The target was the pyocin activator protein PrtN from Acinetobacter: MKDAKLNIADFLFMQFRTATPTLENVCAVYYPHLCKAKQLEKARKMEFPFICFRIDNSQKSHYLVDLLDLAFVLDNSYKKHYEDFKKINPLIPKSGFLA

The starting binder was a 122-residue nanobody: QVQLQESGGGLVQPGGSLRLSCAASGFTVSDYRMSWVRQAPGEGREWVSSIIPVRGRTYYDDSVKGRFTIARDNVKNTLYLLMDSLKSDDTAVYYCTTVMFDPLELENTRVWGQGTQVTVSS

Computed backbone of the complex, before any changes:
């Protein structure tokens, strides 16, 4: 049976209150050093690990991010970091504590 | 240690077909959004197609929809681009690529393969 644990997607939904937050809102949290011009440039060049899309082709149209894509990117990144940390510190026991 | 290596390019006549392969090492392809990007001589890089992690939903540039298919083989840890109905406009170097998020530095790192040449000529 699946355990009752914090789902990153549920957490992100509570944070952004939508399944498709704007890229600007996502970057305010996860890329706080990027100005809007850089955010748009990276979205155009497909330089985010998640898909950015627009509802239409207007120059004023916001890029949107699929919340599930973002959740997976974050989860995978945190797991990879934890695995790298364990390689440096092999005696650290596996935690039962959920982050 | 993270690497991507493309293969399968070549010379083909208009209307022909090719299958590109991208072997990955140092990471699992199904855990990342994998993309194909192409670059024609003297032009910038153009996104072609992506496949997202796990569920494998696929996305295509309008210029290739219905003709190209992105796929992956998780056993071989390999990304594919199946190209049908090739046109002279499809002539380019094709790269597989992914972007990884670093949660400590809050930055992205892009990984590129070396590219494989596709030439469509009559």
């Amino acid at each position: 049976m699946k355990d009752a644990k914090l789902n990153i997607a549920d957490f992100l939904f509570m944070q952004f209150r939508t399944a498709t937050p704007t890229l600007e809102n996502v970057c305010a949290v996860y890329y706080p050093h990027l100005c809007k011009a850089k955010q748009l440039e990276k979205a155009r060049k497909m330089e985010f690990p998640f898909i950015c899309f627009r509802i239409d082709n207007s120059q004023k149209s916001h890029y949107l991010v699929d919340l599930l894509d973002l959740a997976f990117v974050l989860d995978n990144s945190y797991k990879k970091h934890y695995e790298d940390f364990k390689k440096i510190n092999p005696l650290i026991p596996k935690s039962g504590f959920l982050a | 240690q993270v690497q991507l290596q493309e293969s399968g390019g070549g010379l083909v006549q208009p209307g022909g077909s090719l299958r590109l392969s991208c072997a990955a090492s140092g990471f699992t392809v199904s855990d990342y959004r994998m993309s194909w990007v192409r670059q024609a001589p003297g032009e910038g890089r153009e996104w072609v197609s992506s496949i997202i992690p796990v569920r494998g939903r696929t996305y295509y540039d309008d210029s290739v929809k219905g003709r190209f298919t992105i796929a992956r083989d998780n056993v071989k840890n390999t990304l594919y681009l199946l190209m049908d109905s090739l046109k002279s406009d499809d002539t380019a170097v094709y790269y597989c690529t992914t972007v990884m998020f670093d949660p400590l530095e809050l930055e992205n790192t892009r990984v590129w393969g070396q590219g494989t040449q596709v030439t469509v000529s009559s």

The site combined a largely helical stretch of the target, from Phe72 to His81, with loops around Tyr31 and from Met46 to Ile51. The binder's CDR1 met target Asn76 and the Met46 loop, CDR2 rested against Phe72, and CDR3 reached both loops and the helix. Numbering runs sequentially along each chain and follows no antibody scheme. Nothing was measured: all structures and outcomes here were computed predictions. Each variant was built on the best design so far and compared with it.

The first variant changed binder Asp31 to Ile in CDR1 and Leu106 to Glu in CDR3, and the predicted verdict was a severely impaired binder. Asp31 had touched target Phe72 and made a backbone hydrogen bond to Asn76, while Leu106 had rested on target Pro32. The variant could not be placed reliably on the target. A charge may suit the nonpolar proline ring poorly, but neither substitution was tested alone.

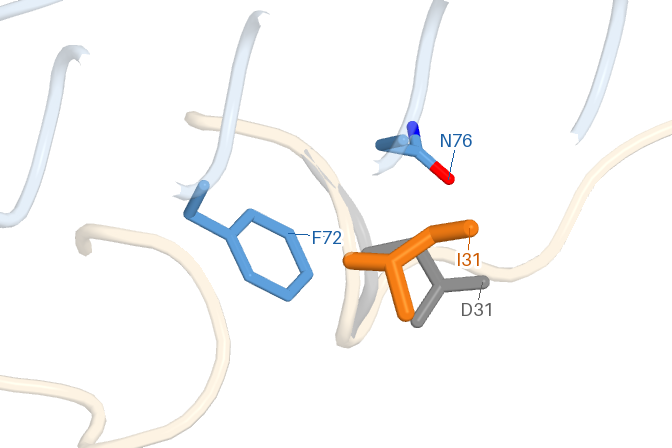
Asp31 to Ile, laid onto the earlier design's pose, with the old side chain in gray, the new one in orange, and target Phe72 and Asn76 in blue. These views use one predicted model apiece and draw its polar contacts as dashes; a bond that most other predictions lack is treated as absent in the text.

Binder Arg57 to His, in CDR2, brought no appreciable change in predicted binding and was not kept. Neither side chain held a lasting contact with the target, so there was probably little to gain or lose.

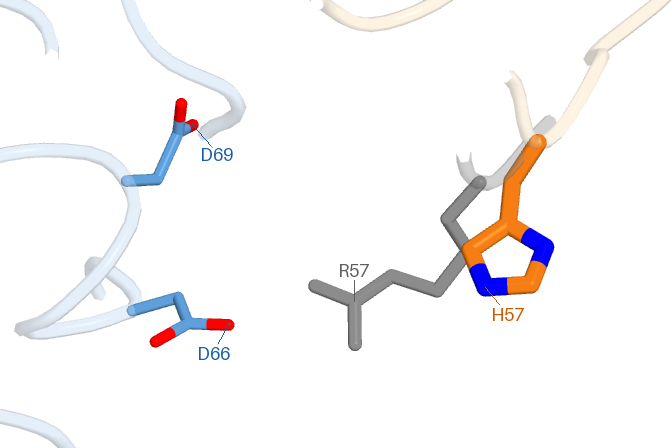
Arg57 to His, shown with target Asp66 and Asp69.

Within the binder's CDR3, Asn108 to Asp increased predicted affinity and was carried forward. Asn108 had lain against target Tyr31, hydrogen bonding to it and to the backbone of Glu47. Aspartate kept the Tyr31 contacts, gave up the Glu47 bond, and added packing against Pro49 and a salt bridge with Lys42. Some contacts shifted elsewhere, but the likeliest explanation was a negative charge brought to the lysine with almost no change in shape.

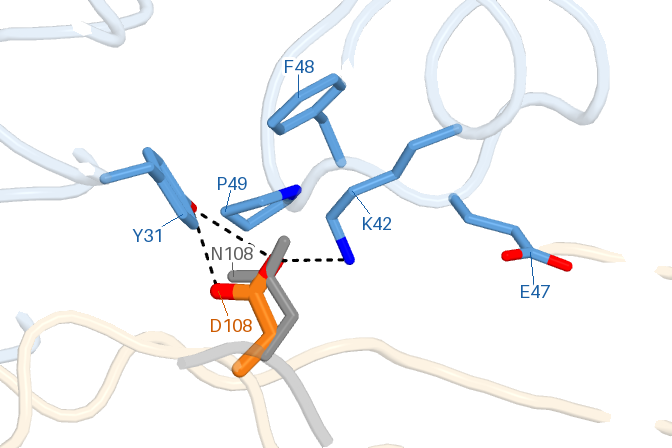
Asn108 to Asp, among target Tyr31, Lys42, Glu47, Phe48 and Pro49.

When Val99 to Trp was introduced into CDR3, predicted binding declined sharply. The compact valine had fitted against target Phe48 and Pro49, and with tryptophan no dependable complex emerged. The large indole ring may have lacked room among the side chains that surrounded it in this design.

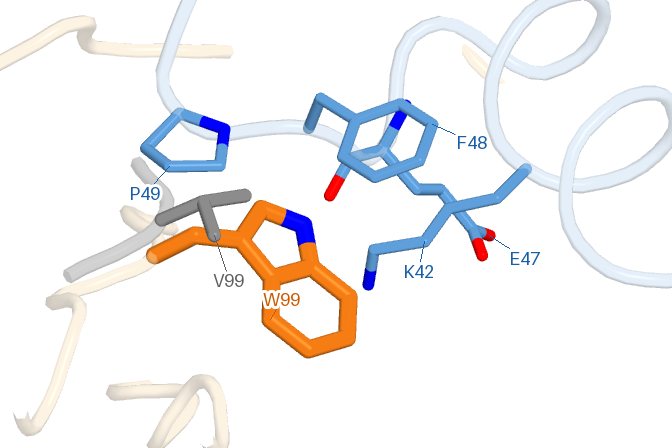
Val99 to Trp, beside target Lys42, Glu47, Phe48 and Pro49.

The Asp31 to Asn variant was expected to bind about as well as the best design so far, and was set aside. The neutral amide touched target Phe72, the backbone hydrogen bond to Asn76 remained, and binder Arg110 picked up a hydrogen bond to the backbone of target Met46. The charge at position 31 therefore seemed dispensable.

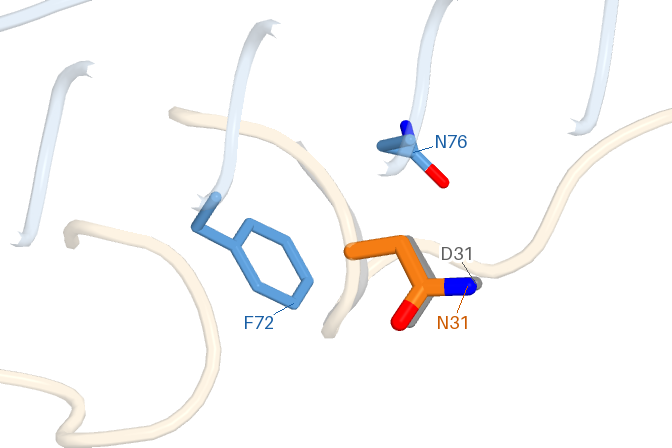
Asp31 to Asn, with target Phe72 and Asn76.

With Tyr32 to Trp in CDR1, computed affinity held steady, and tyrosine stayed. Tyr32 had hydrogen bonded to target Asn76, whereas tryptophan spread across Asn76, Ser77 and Lys80. Broader contact with this polar part of the helix may have roughly repaid the lost bond.

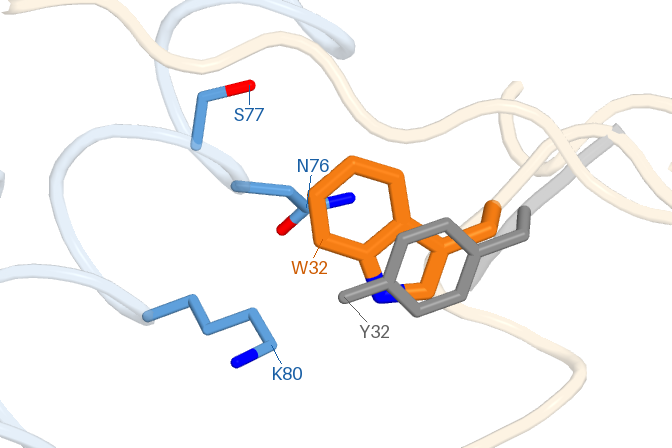
Tyr32 to Trp, alongside target Asn76, Ser77 and Lys80.

For Phe101 to Val in CDR3, the prediction was a greatly weakened binder. The phenyl ring had nestled among target Tyr30, Tyr31, Leu74 and Ser77, bridging separate segments of the chain. With valine, the binder's placement became uncertain, probably because the short, branched side chain could not fill this largely hydrophobic patch.

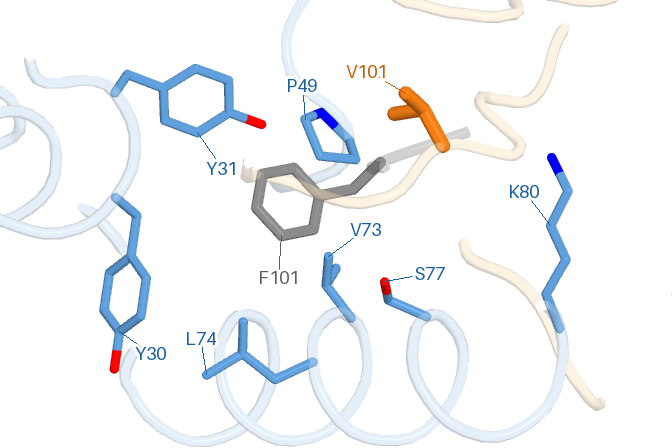
Phe101 to Val, with target residues including Tyr30, Tyr31, Leu74 and Ser77.

Binder Asp108 to Thr was a large predicted regression from the best design so far. Aspartate had supplied the hydrogen bond to target Tyr31 and the salt bridge with Lys42, and the threonine variant gave no trustworthy bound structure. Neutral asparagine had supported a complex earlier, so threonine's branching and shorter polar reach may have mattered along with the lost charge.

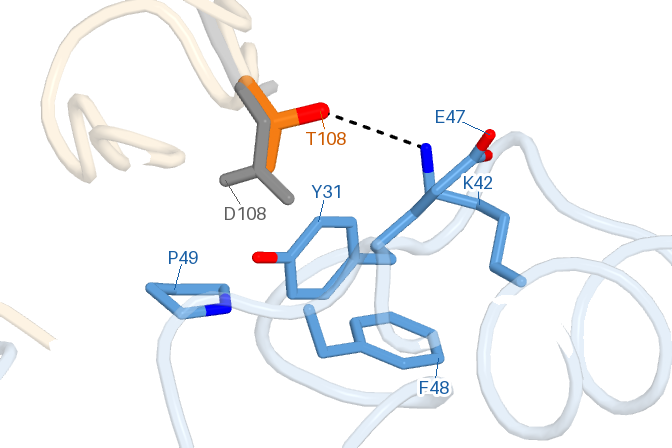
Asp108 to Thr, near target Tyr31, Lys42, Glu47, Phe48 and Pro49.

Within the binder, Phe101 to Ser greatly decreased modelled affinity. The ring that had lain against target Tyr30, Tyr31 and Leu74 gave way to a small polar group, and no convincing complex formed. Since nonpolar valine had also fared badly, the patch appeared to need size or aromatic shape as well as hydrophobicity.

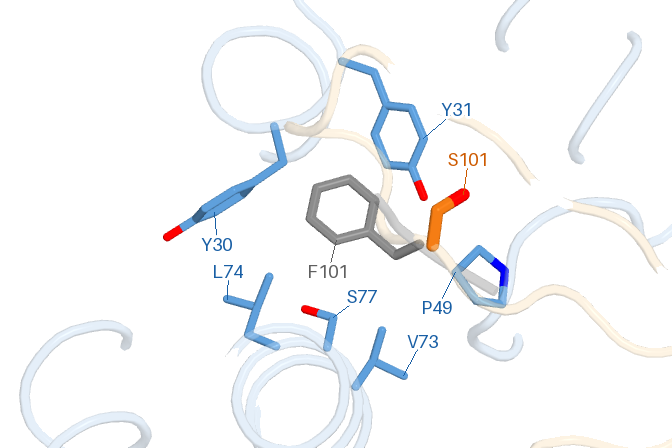
Phe101 to Ser, laid onto the earlier design's pose, with target residues including Tyr30, Tyr31, Leu74 and Ser77.

When Met100 to Pro was introduced into CDR3, predicted binding fell steeply. Methionine had only grazed target Lys80, so its contacts did not explain why the variant lacked a reliable placement. Proline restricts the backbone and removes its amide hydrogen, which may have distorted the loop right beside binder Phe101.

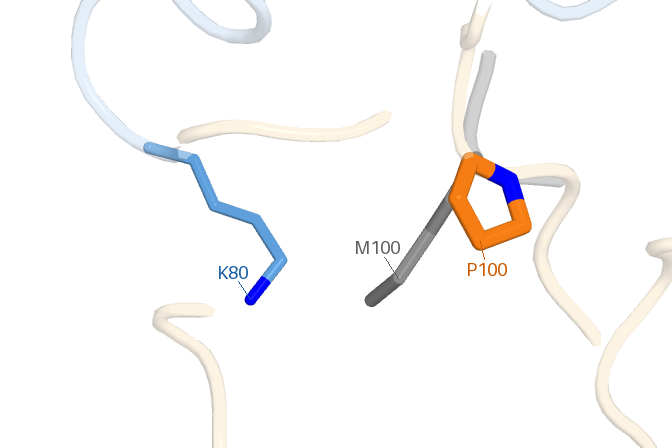
Met100 to Pro, shown with target Lys80.

The variant combining binder Asp31 to Asn with Val99 to Trp was expected to bind far less tightly than the best design so far. Asn31 kept the backbone bond to target Asn76 and leaned on Phe72 and Asn76. Trp99 touched target Glu47 and Pro49 and hydrogen bonded to the Glu47 backbone, but lacked valine's contact with Phe48. These plausible contacts hardly explained the drop, though the earlier single substitutions pointed to tryptophan in these surroundings as the cause.

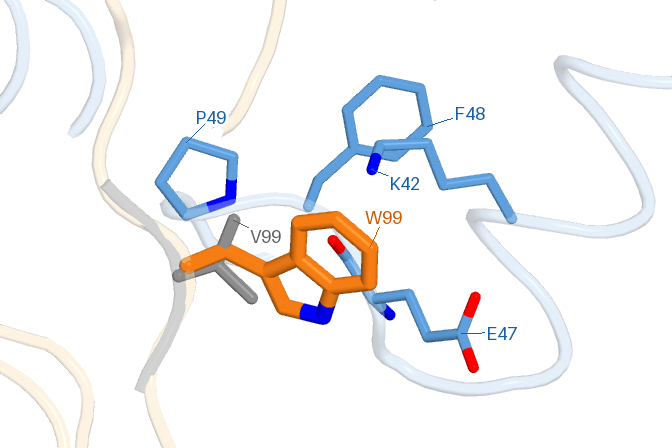
Val99 to Trp in the paired variant, with target Lys42, Glu47, Phe48 and Pro49.

With Tyr59 to Phe in CDR2 and Leu106 to Ile in CDR3, computed affinity went down markedly. Tyr59 had rested on target Ile51 and Leu106 on Pro32, and the variant had no well-defined position on the target. Removing a hydroxyl and moving a branch point are chemically modest changes, and the cost could not be assigned to either one.

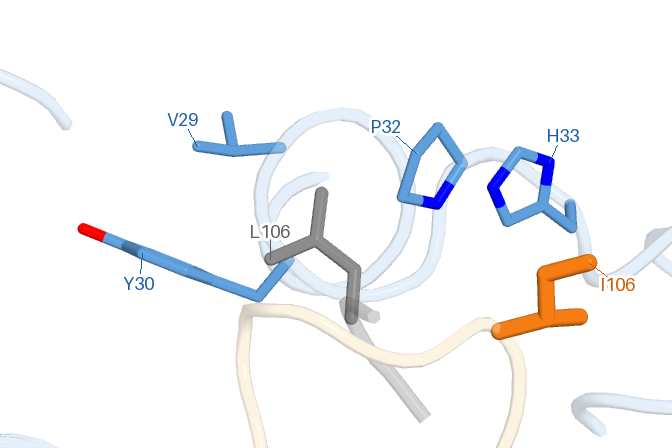
Leu106 to Ile, laid onto the earlier design's pose, beside target Val29, Tyr30, Pro32 and His33.

For Arg33 to Lys in CDR1 together with Val99 to Trp in CDR3, the predicted verdict was an improved binder, and both substitutions were kept. Like arginine, Lys33 hydrogen bonded to the backbone of target Met46 and Phe48 and lay against Pro49 and Ile51, though it no longer touched Phe50. Trp99 rested on target Glu47 where valine had met Phe48 and Pro49, and binder Asp108 gained packing against target Lys42. Tryptophan had been very costly whenever Arg33 was present, so the slimmer lysine may have made room for it along the same target loop. Lys33 was never tested alone, which left open whether tryptophan added anything itself.

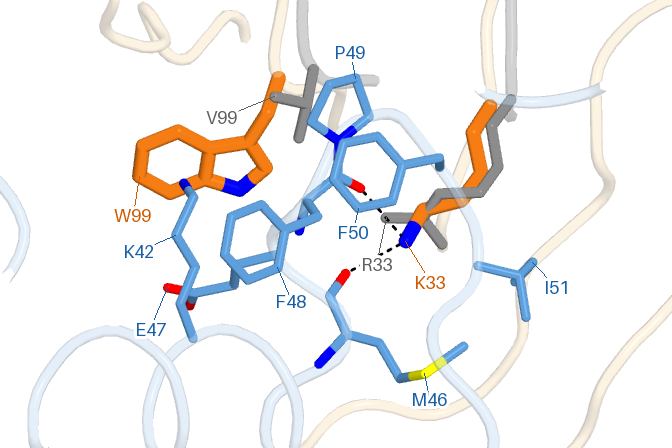
Arg33 to Lys and Val99 to Trp, with target Lys42 and the stretch from Met46 to Ile51.

Binder Asp108 to Glu was a major step back in predicted binding. Glutamate retained the hydrogen bond to target Tyr31 and the salt bridge with Lys42, but lost the close fit against Lys42 and Pro49. Contacts also shifted at binder Trp99, Phe101 and Pro103. With the charge unchanged, the extra methylene presumably altered how CDR3 sat on the target.

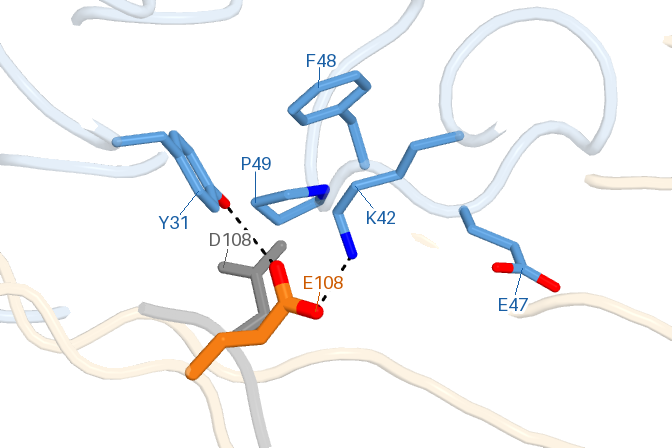
Asp108 to Glu, among target Tyr31, Lys42, Glu47, Phe48 and Pro49.

Within CDR3, Arg110 to Glu raised predicted affinity and was carried forward. Neither residue engaged the target consistently in this background, and the only contact change was that binder Asp108 lost its packing on target Lys42 while keeping the salt bridge. The contacts thus did not explain the gain. Longer-range electrostatics or an effect on loop shape were possibilities.

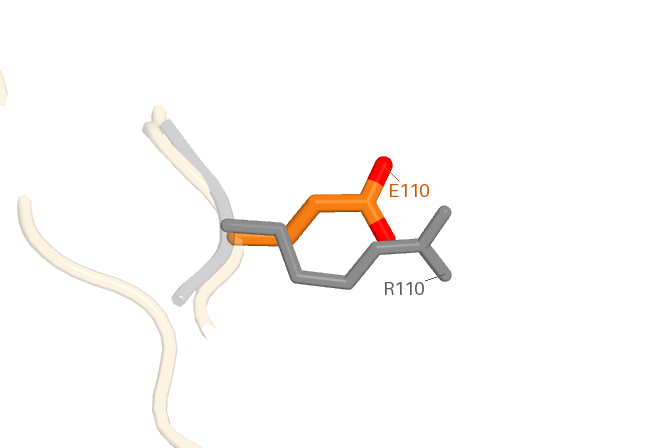
Arg110 to Glu, with no target residue close enough to be drawn.

When Trp99 to Phe and Pro103 to Ser were introduced together into CDR3, predicted binding stayed about level, and neither was adopted. Phenylalanine lay on target Glu47 as tryptophan had. Pro103 had sat against target Ser77 and Tyr78, while serine kept the Tyr78 contact and hydrogen bonded to Ser77. Polar bonding may have stood in for packing, although opposing effects of the two substitutions could also have cancelled.

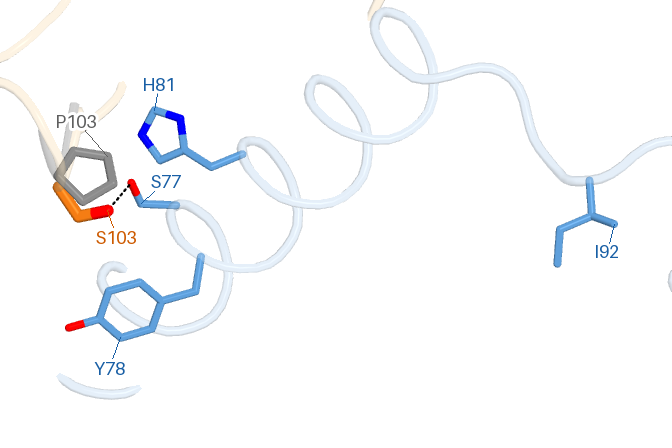
Pro103 to Ser, with target Ser77, Tyr78, His81 and Ile92.

The best design overall carried Arg33 to Lys, Val99 to Trp, Asn108 to Asp and Arg110 to Glu. It was predicted to bind far better than the start, and its interface was modelled with confidence.

Its sequence was: QVQLQESGGGLVQPGGSLRLSCAASGFTVSDYKMSWVRQAPGEGREWVSSIIPVRGRTYYDDSVKGRFTIARDNVKNTLYLLMDSLKSDDTAVYYCTTWMFDPLELEDTEVWGQGTQVTVSS

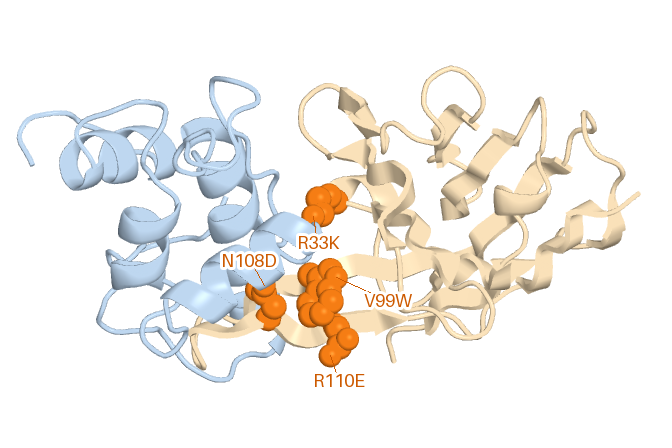
The whole final complex, with the target in pale blue, the binder in pale orange, and the side chains that differ from the start as orange spheres.

Taken together, the predictions favored a binder with a large aromatic side chain at position 101, set among target Tyr30, Tyr31 and Leu74, and a short acid at 108, meeting target Tyr31 and Lys42. They favored lysine at 33, hydrogen bonding to the backbone of the target's Met46 loop, paired with an aromatic residue at 99 against target Glu47. Glutamate was preferred to arginine at 110, despite making no steady contact.

Around this core, binder Trp47 covered target Met46, Ile52 and Tyr59 met target Ile51, and Pro53 and Val54 met target Phe72. In CDR3, Pro103, Leu104 and Leu106 rested on target Tyr78, His81 and Pro32, respectively. There was some latitude at binder positions 31, 32 and 57, where asparagine, tryptophan and histidine, in that order, made little difference.

The predictions argued against shrinking binder Phe101, putting threonine or glutamate at 108, placing proline at 100, or combining Trp99 with Arg33. Both variants that replaced Leu106 also fared badly, though each carried a second substitution. Against this target, the right charge or hydrophobicity appeared to help only when the side chain's size and shape also suited the site and its neighbors in the binder.